Biochemist: The target is an Atg8 ubiquitin-like autophagy protein from unclassified Klosneuvirinae: MWKYVFSKNPAPVRNGYEFKMQHSFEKRKEESKKIIEKYQNKVPVIIEKGEASLLPNPVKQKFLLQKDLTIGQYLYIIRKQINIDSTESIFLIVNESYIPPNSATIGEVYDKYADKDGFLYITYSAQQVFG

The starting design is a 94-residue minibinder: SEEEEFERQVRRVERRAERRMRRLERRARRGEEVSLNKYDQQLFFLVALLRMPDDPPEPGWIIISLRKFEILLRLLEKFERRIEEFERELRRRQ

A model of the two together, with the target as the first chain:
Amino acid sequence: MWKYVFSKNPAPVRNGYEFKMQHSFEKRKEESKKIIEKYQNKVPVIIEKGEASLLPNPVKQKFLLQKDLTIGQYLYIIRKQINIDSTESIFLIVNESYIPPNSATIGEVYDKYADKDGFLYITYSAQQVFG
Amino acid sequence: SEEEEFERQVRRVERRAERRMRRLERRARRGEEVSLNKYDQQLFFLVALLRMPDDPPEPGWIIISLRKFEILLRLLEKFERRIEEFERELRRRQ
Repeated sequence: MWKYVFSKNPAPVRNGYEFKMQHSFEKRKEESKKIIEKYQNKVPVIIEKGEASLLPNPVKQKFLLQKDLTIGQYLYIIRKQINIDSTESIFLIVNESYIPPNSATIGEVYDKYADKDGFLYITYSAQQVFG
Repeated sequence: SEEEEFERQVRRVERRAERRMRRLERRARRGEEVSLNKYDQQLFFLVALLRMPDDPPEPGWIIISLRKFEILLRLLEKFERRIEEFERELRRRQ
């Protein structure tokens, strides 16, 4: 009885990225530096499922995206990769806090929000309606 | 070795897609109803995403350029249209 009455569950807080848990900072930085030096028109991106989401996991999480791609174009690719219902909306969250507009370019988002390890971290989440 | 694992995954996905397409074709020849469900669409999208060569290729990464994005859109539309045409032909023979 008490556990149901006093269970105030705040929205789950994402406590980091699986990619960061699986790879040391030094290895992540080394990998991103190498790829950035090799591809001047592209940026390295890690895509993960939002922790509170019931959406499917991505098949692959390491993307090398042309800077001129928009968030909307990348969102389309993610929707098709995870094969969600056409009626279900998803959105991209950058650095656990920023929801970029669909018209923003990947390059603009990377320049502002890339991690210290050189990767841009993005999660996808379903649109949530709180009552 | 991550590169080798990635390439193995690509070949595995490709083979699943080929087997699935052949099964759909065999069912159609037997007069069964054939449709491309959401799983099939995902499988064929993954083949297109992973199979299309990047120049140069980068093992372990999925590279997306504007050109690749445009090609992916056209391939998905072509796959969907081909399945729809096949289904319509089966219905006419019924």

How does it sit on the target?

Structural biologist: All the structures and outcomes here come from computer prediction, with no measurement at the bench. The binder lays a short strand alongside a target strand, its I62 and I64 making backbone hydrogen bonds with target K62, L64 and Q66. Just before that strand, binder W61 nestles among target E31, I35, P44, K62, F63, L64 and F119. Beyond it, the binder's second and third helices bring F45, F69, L73 and L76 against the target helix that carries Y76, I77 and K80.

Biochemist: The first trial changes the binder with Q42E and F69M. Q42 hydrogen-bonds to the backbone of target Q81, and F69 rests on target L69, Q73, Y76 and I77. What happens?

Structural biologist: The variant scores far below the starting design and cannot be placed reliably on the target. Either the new charge or the missing aromatic ring could be responsible.

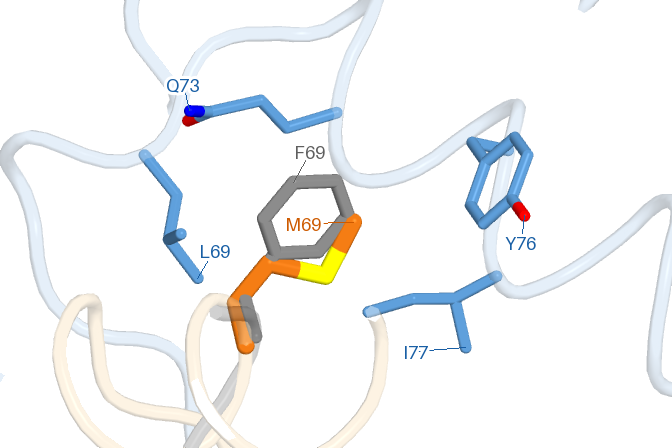
F69M beside target L69, Q73, Y76 and I77, with the old side chain gray, the new one orange and target residues blue. Only one of the repeated predictions is pictured each time, with dashes for its possible hydrogen bonds; the text follows the consensus of the predictions, so the two can differ.

Biochemist: What about F69Q with L73W? Both are in the third helix, where L73 leans on target Y76.

Structural biologist: That pair is predicted to bind far worse, and no dependable arrangement emerges. A polar amide may suit the hydrophobic patch poorly, or the tryptophan may be too bulky.

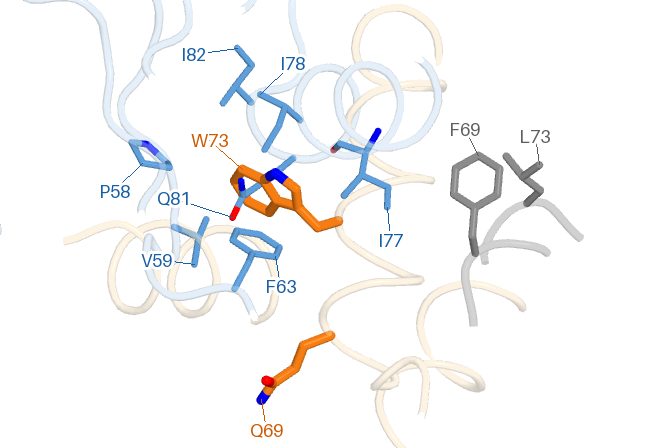
F69Q and L73W laid onto the earlier design's pose, with target P58, V59, F63, I77, I78, Q81 and I82.

Biochemist: W61Y puts a smaller ring into the pocket lined by target E31, I35 and F119. How does it fare?

Structural biologist: It ranks higher and becomes the best design so far. Tyrosine gives up target P44 but retains most of the packing and hydrogen-bonds to target E31, so a ring with a polar tip probably suits this partly charged pocket. Elsewhere, binder Y39, L46 and L50 pick up target N83, Q81 and V59, respectively.

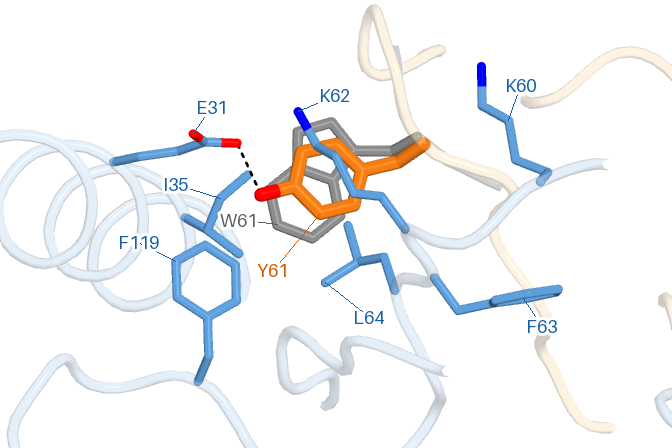
W61Y among target E31, I35, K62, F63, L64 and F119.

Biochemist: And P56D, at a loop proline that only grazes target Y39?

Structural biologist: The score is essentially unchanged, so proline stays. The aspartate forms a salt bridge with target K38, and the loop's backbone hydrogen-bonds to target Y39. Such bonds may do little more than replace those made with water.

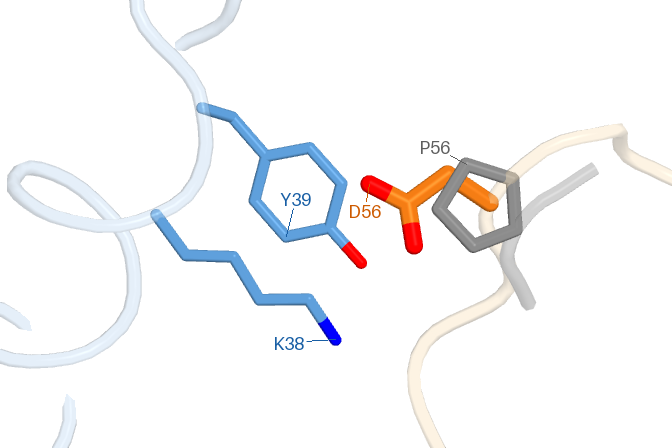
P56D beside target K38 and Y39.

Biochemist: Next come Y39N and Y61L. The binder's own Y39 touches target N83 and hydrogen-bonds to D85, while its Y61 occupies the pocket.

Structural biologist: Together they are predicted to diminish binding sharply, leaving the binder's placement uncertain. Leucine has neither the ring nor the hydroxyl that reaches target E31, although shortening binder residue 39 could also matter.

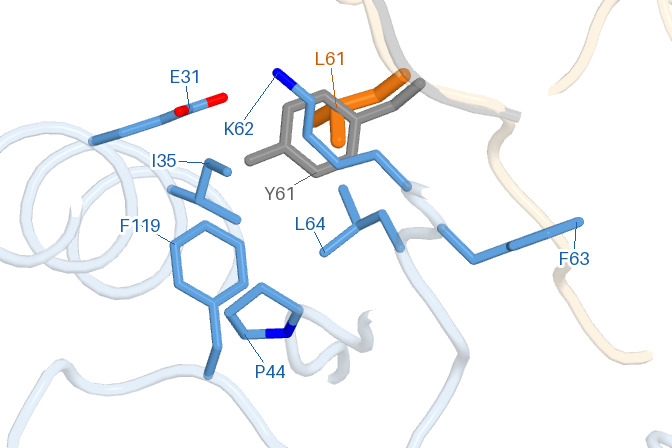
Y61L among target E31, I35, P44, K62, F63, L64 and F119.

Biochemist: What does I64T do? That strand isoleucine lies against target F63, L65, L69 and I77.

Structural biologist: It ranks far lower, with no trustworthy model of the complex. Threonine is also branched and comfortable in strands, so the likely trouble is a smaller, polar side chain in a thoroughly hydrophobic pocket.

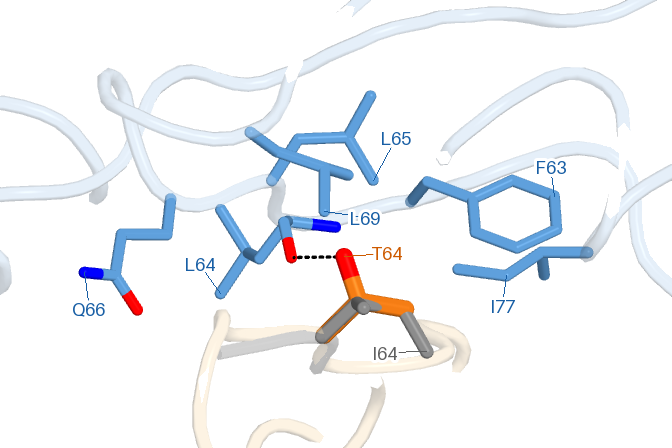
I64T with target F63, L64, L65, Q66, L69 and I77.

Biochemist: Now F6L and I63F. F6, in the first helix, touches target K60, and I63, on the strand, meets target K42 and L64.

Structural biologist: This variant is far inferior by the score. The new phenylalanine keeps both partners, but L6 has no lasting contact, and binder Y39, L46 and L49 come away from target N83, Q81 and I77. Either change might disturb how the second helix sits.

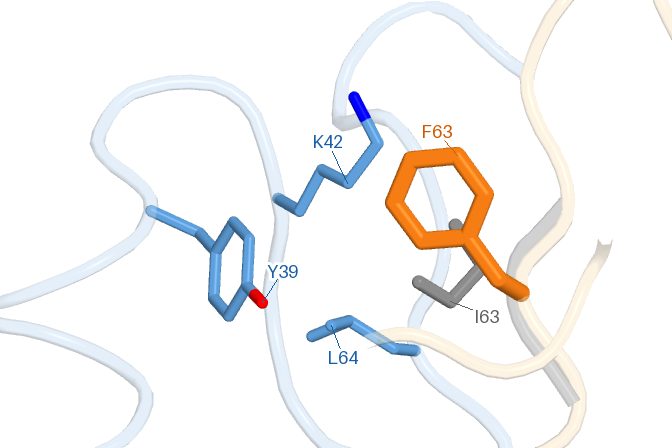
I63F beside target Y39, K42 and L64.

Biochemist: How about I62L with L76F? I62 lies on target K60 and F63, and binder L76 now just brushes target Y76 and K80.

Structural biologist: They rank about level with the best design so far and are not kept. Leucine preserves the packing and the backbone bonds, while phenylalanine settles against target K80. Both sites appear to accept another hydrophobic shape.

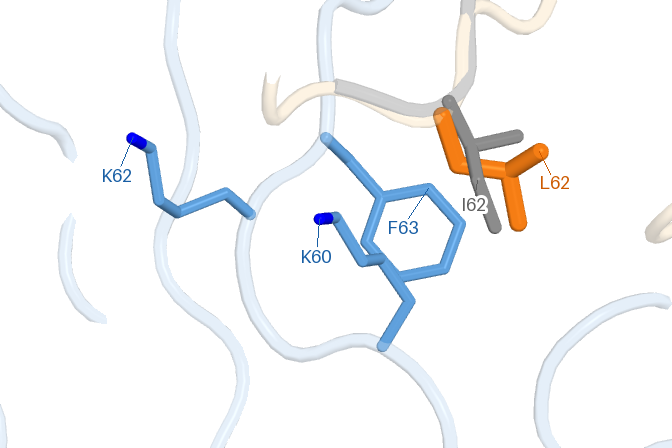
I62L beside target K60, K62 and F63.

Biochemist: F45E alters the second helix, where the ring covers target Y76, I77 and K80. What is the result?

Structural biologist: It is predicted to bind much worse, and its position on the target is unresolved. Glutamate could in principle pair with target K80, but that apparently cannot replace a ring over a hydrophobic surface.

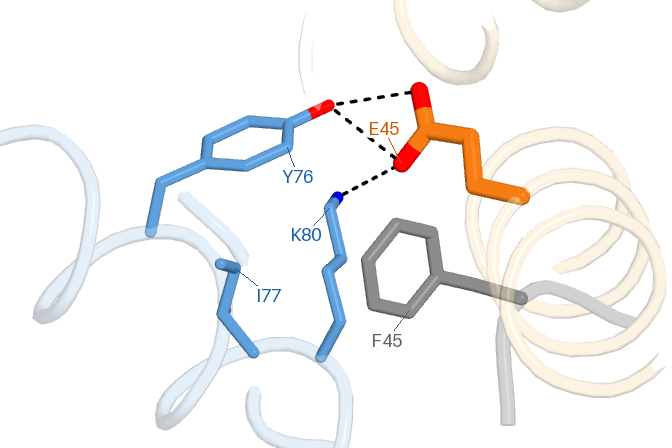
F45E beside target Y76, I77 and K80.

Biochemist: Then Q42L with F69N. Q42 currently meets target K80 and N83 and hydrogen-bonds to the backbone of I84. F69 contacts target Q73, Y76 and I77.

Structural biologist: The pair scores far below the best design so far, without a convincing fit. Leucine cannot make that side-chain hydrogen bond, and asparagine is small and polar. Losing F69 is a recurring suspect, but it has had company each time.

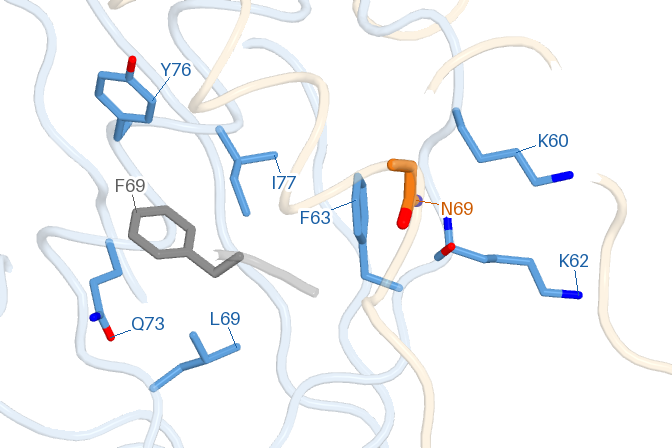
F69N laid onto the earlier design's pose, with target K60, K62, F63, L69, Q73, Y76 and I77.

Biochemist: What of D40L in the second helix and L90R in the third? Neither original residue has a consistent contact with the target.

Structural biologist: They are predicted to boost binding greatly, and both join W61Y in the best design so far. Neither new side chain holds the target either, but the binder shifts. Its Q41 now hydrogen-bonds to the backbone of target Q81 and touches N83, and its F44 reaches target I77. Binder F6 leaves target K60, while binder Y39 and Q42 leave N83. The effect is presumably indirect, perhaps through how the helices settle, and the contacts don't reveal which change is responsible.

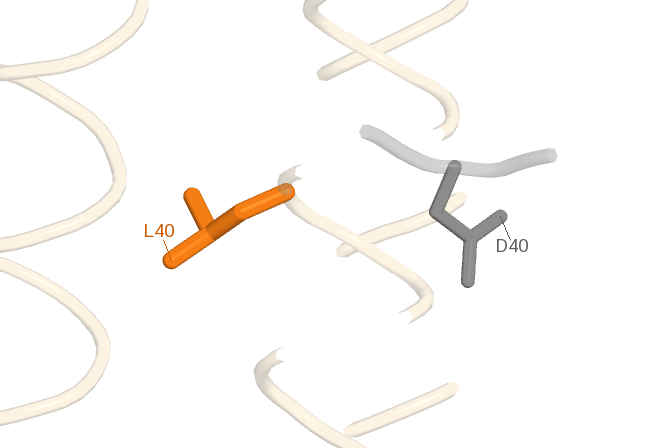
D40L with the old binder laid onto the new pose and no target residue near enough to draw.

Biochemist: Here is F69L by itself, replacing the ring that spans target L69, Q73, Y76 and I77.

Structural biologist: It ranks lower. Leucine retains target Q73 and I77 but misses L69 and Y76, and binder L66 loses target D68. This suggests that hydrophobicity alone is insufficient and that the ring's breadth matters.

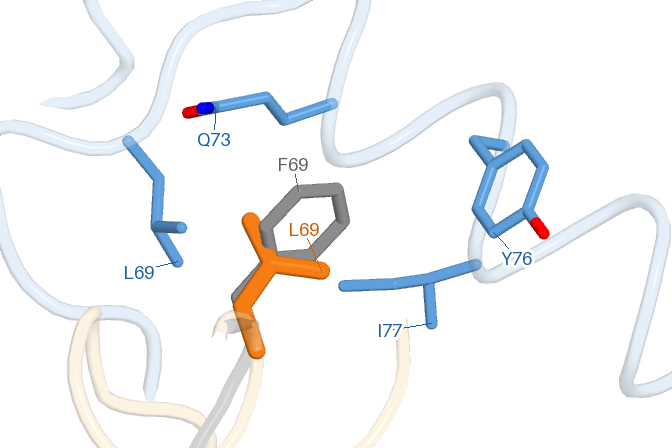
F69L beside target L69, Q73, Y76 and I77.

Biochemist: G60Q adds a side chain to a loop glycine that scarcely reaches target K62. How does that compare?

Structural biologist: It scores about the same, and glycine remains. Glutamine hydrogen-bonds to target K62, but contacts along the loop rearrange, and binder D55 loses its salt bridge to target K42. The gains and losses may cancel.

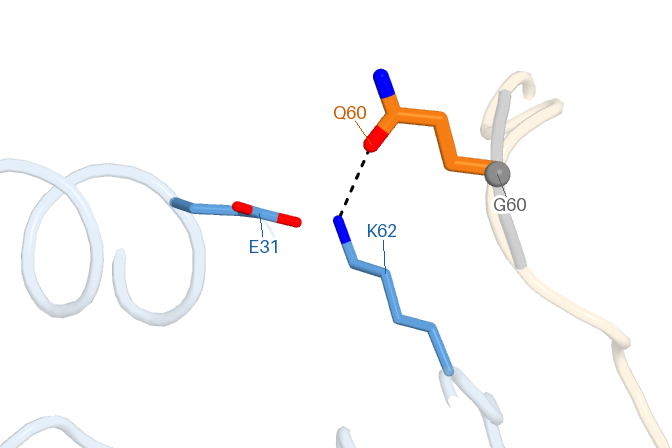
G60Q beside target E31 and K62.

Biochemist: And Y61L with S65R? Y61 still bonds to target E31 in the pocket, while S65 skims target K42, Q66 and L69.

Structural biologist: By the score, that is far inferior, and the model settles on no clear placement. Both variants carrying Y61L fare badly, which points toward a need for the ring, though neither isolates the change.

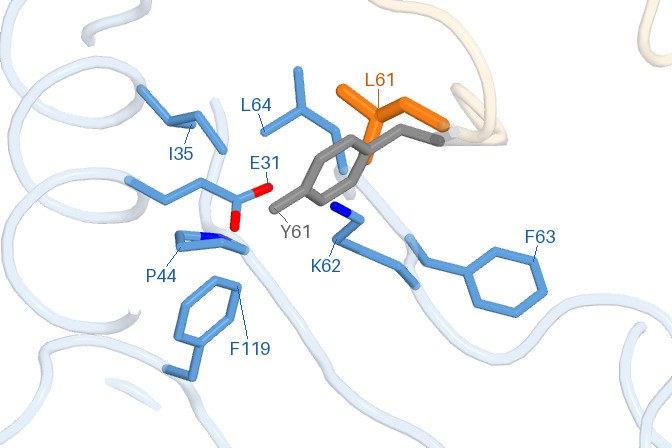
Y61L with target E31, I35, P44, K62, F63, L64 and F119.

Biochemist: E33P falls in a binder loop, at a residue with no regular target partner. What follows?

Structural biologist: The ranking hardly moves, and the change is not carried forward. Proline finds no partner either, and the loop seems to tolerate its rigidity.

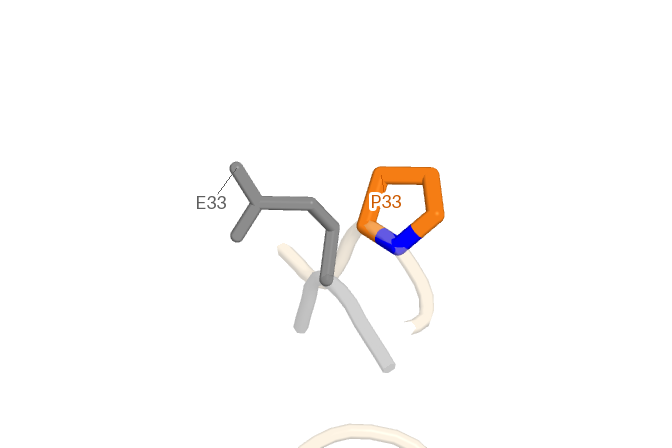
E33P, with no target residue close enough to show.

Biochemist: Consider M52D with L66R. M52 is a loop residue without a stable contact. L66, in the third helix, touches target Q66, D68 and L69, and its backbone hydrogen-bonds to Q66.

Structural biologist: Predicted binding is about equal, so neither is adopted. D52 stays unengaged. Arginine keeps the backbone bond and adds a salt bridge to target D68, plus hydrogen bonds to that residue's backbone and to target Q73. These may merely compensate for the leucine's packing.

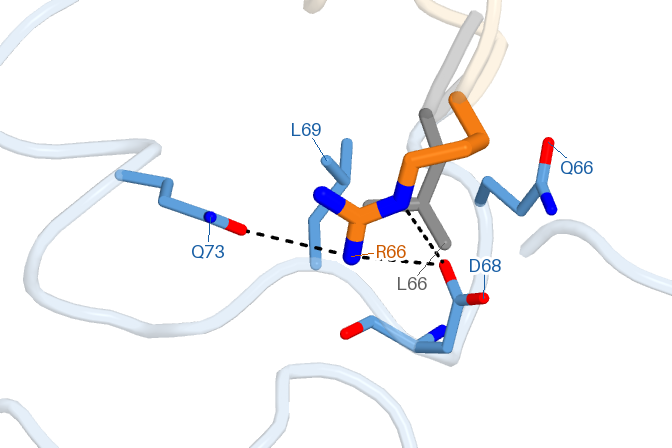
L66R beside target Q66, D68, L69 and Q73.

Biochemist: Suppose the same L66R comes with P56D. The proline now rests on target K38 and Y39, with a backbone bond to the latter.

Structural biologist: It is roughly a tie, and the best design so far stands. Arginine makes the same polar links and also touches target L69. Aspartate keeps the backbone bond and the contact with target K38, without a salt bridge. Extra polar contacts evidently need not raise the score, perhaps because charged groups must shed water to make them.

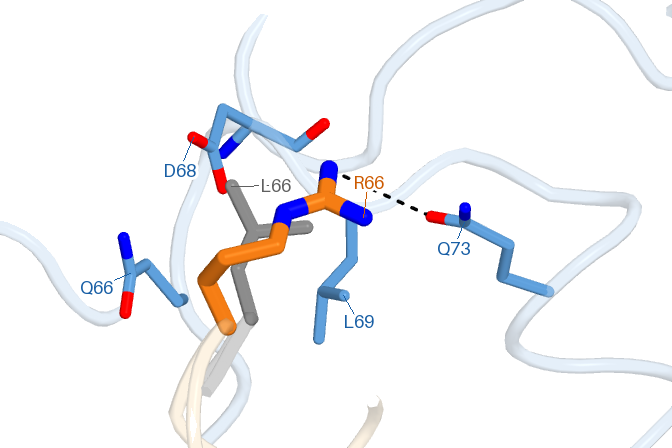
L66R with target Q66, D68, L69 and Q73.

Biochemist: I62E puts a charge on the strand, where isoleucine meets target K60 and F63. How does it rank?

Structural biologist: Lower. Glutamate keeps the same neighbors and backbone bonds, so those contacts don't explain it. Elsewhere, binder P57 loses a backbone bond to target K38, and binder E58 gains a hydrogen bond to target Y39. Since leucine is tolerated at this site, a charge against target F63 may be the cost.

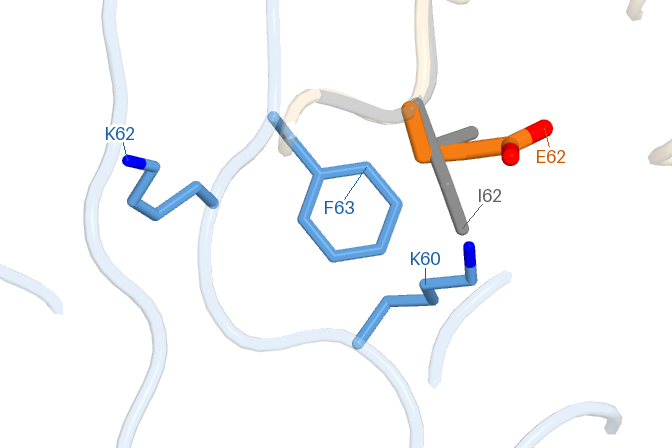
I62E beside target K60, K62 and F63.

Biochemist: What about L66F with F69V? L66 lies against target Q66, D68 and L69, and F69 against target L69, Q73, Y76 and I77.

Structural biologist: The combination is predicted to bind worse. F66 keeps its backbone bond but packs only against target L69, and valine falls short of target Y76 and I77. That echoes F69L, though L66F may contribute.

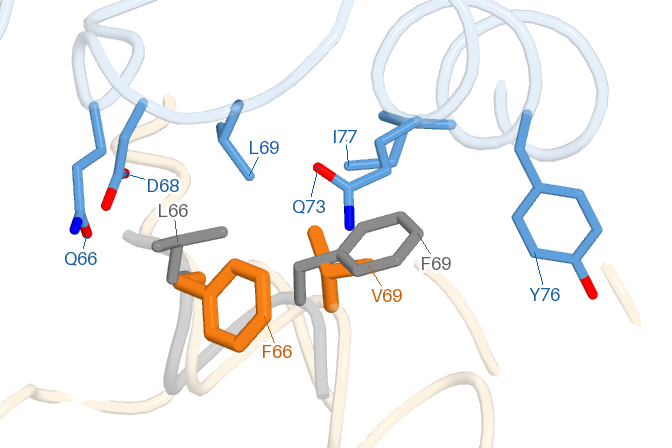
L66F and F69V with target Q66, D68, L69, Q73, Y76 and I77.

Biochemist: Which design is best overall?

Structural biologist: The one carrying D40L, W61Y and L90R. It scores far above the start and has a confidently predicted interface: SEEEEFERQVRRVERRAERRMRRLERRARRGEEVSLNKYLQQLFFLVALLRMPDDPPEPGYIIISLRKFEILLRLLEKFERRIEEFERERRRRQ

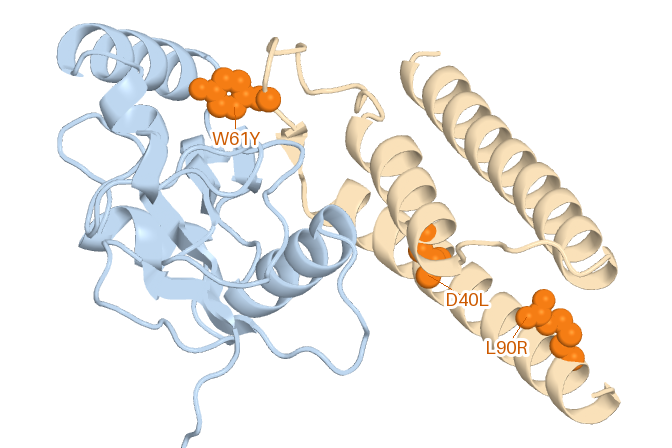
The whole final complex, with the target pale blue, the binder pale orange and the side chains that differ from the start as orange spheres.

Biochemist: So what does this target want from a binder?

Structural biologist: The predictions favor a strand paired with target K62 through Q66 and anchored in two pockets. Binder position 61 does best with an aromatic ring, preferably tyrosine, which reaches target E31. Position 64 calls for a hydrophobic side chain such as isoleucine, and position 62 takes isoleucine or leucine.

Against the target helix bearing Y76 and I77, they favor broad hydrophobic cover from binder F69 and the second helix. In the final pose, binder F44 meets target I77, while F45 lies on target V59 and Q81. That pose comes with binder L40 and R90 together, so residues outside the interface deserve attention too.

The predictions argue against polar or charged replacements at binder positions 45, 62 and 64, smaller side chains at 69, and probably loss of the ring at 61. Added hydrogen bonds and salt bridges at 56, 60 and 66 are tolerated but bring no clear predicted gain, so the aromatic and hydrophobic anchors come first.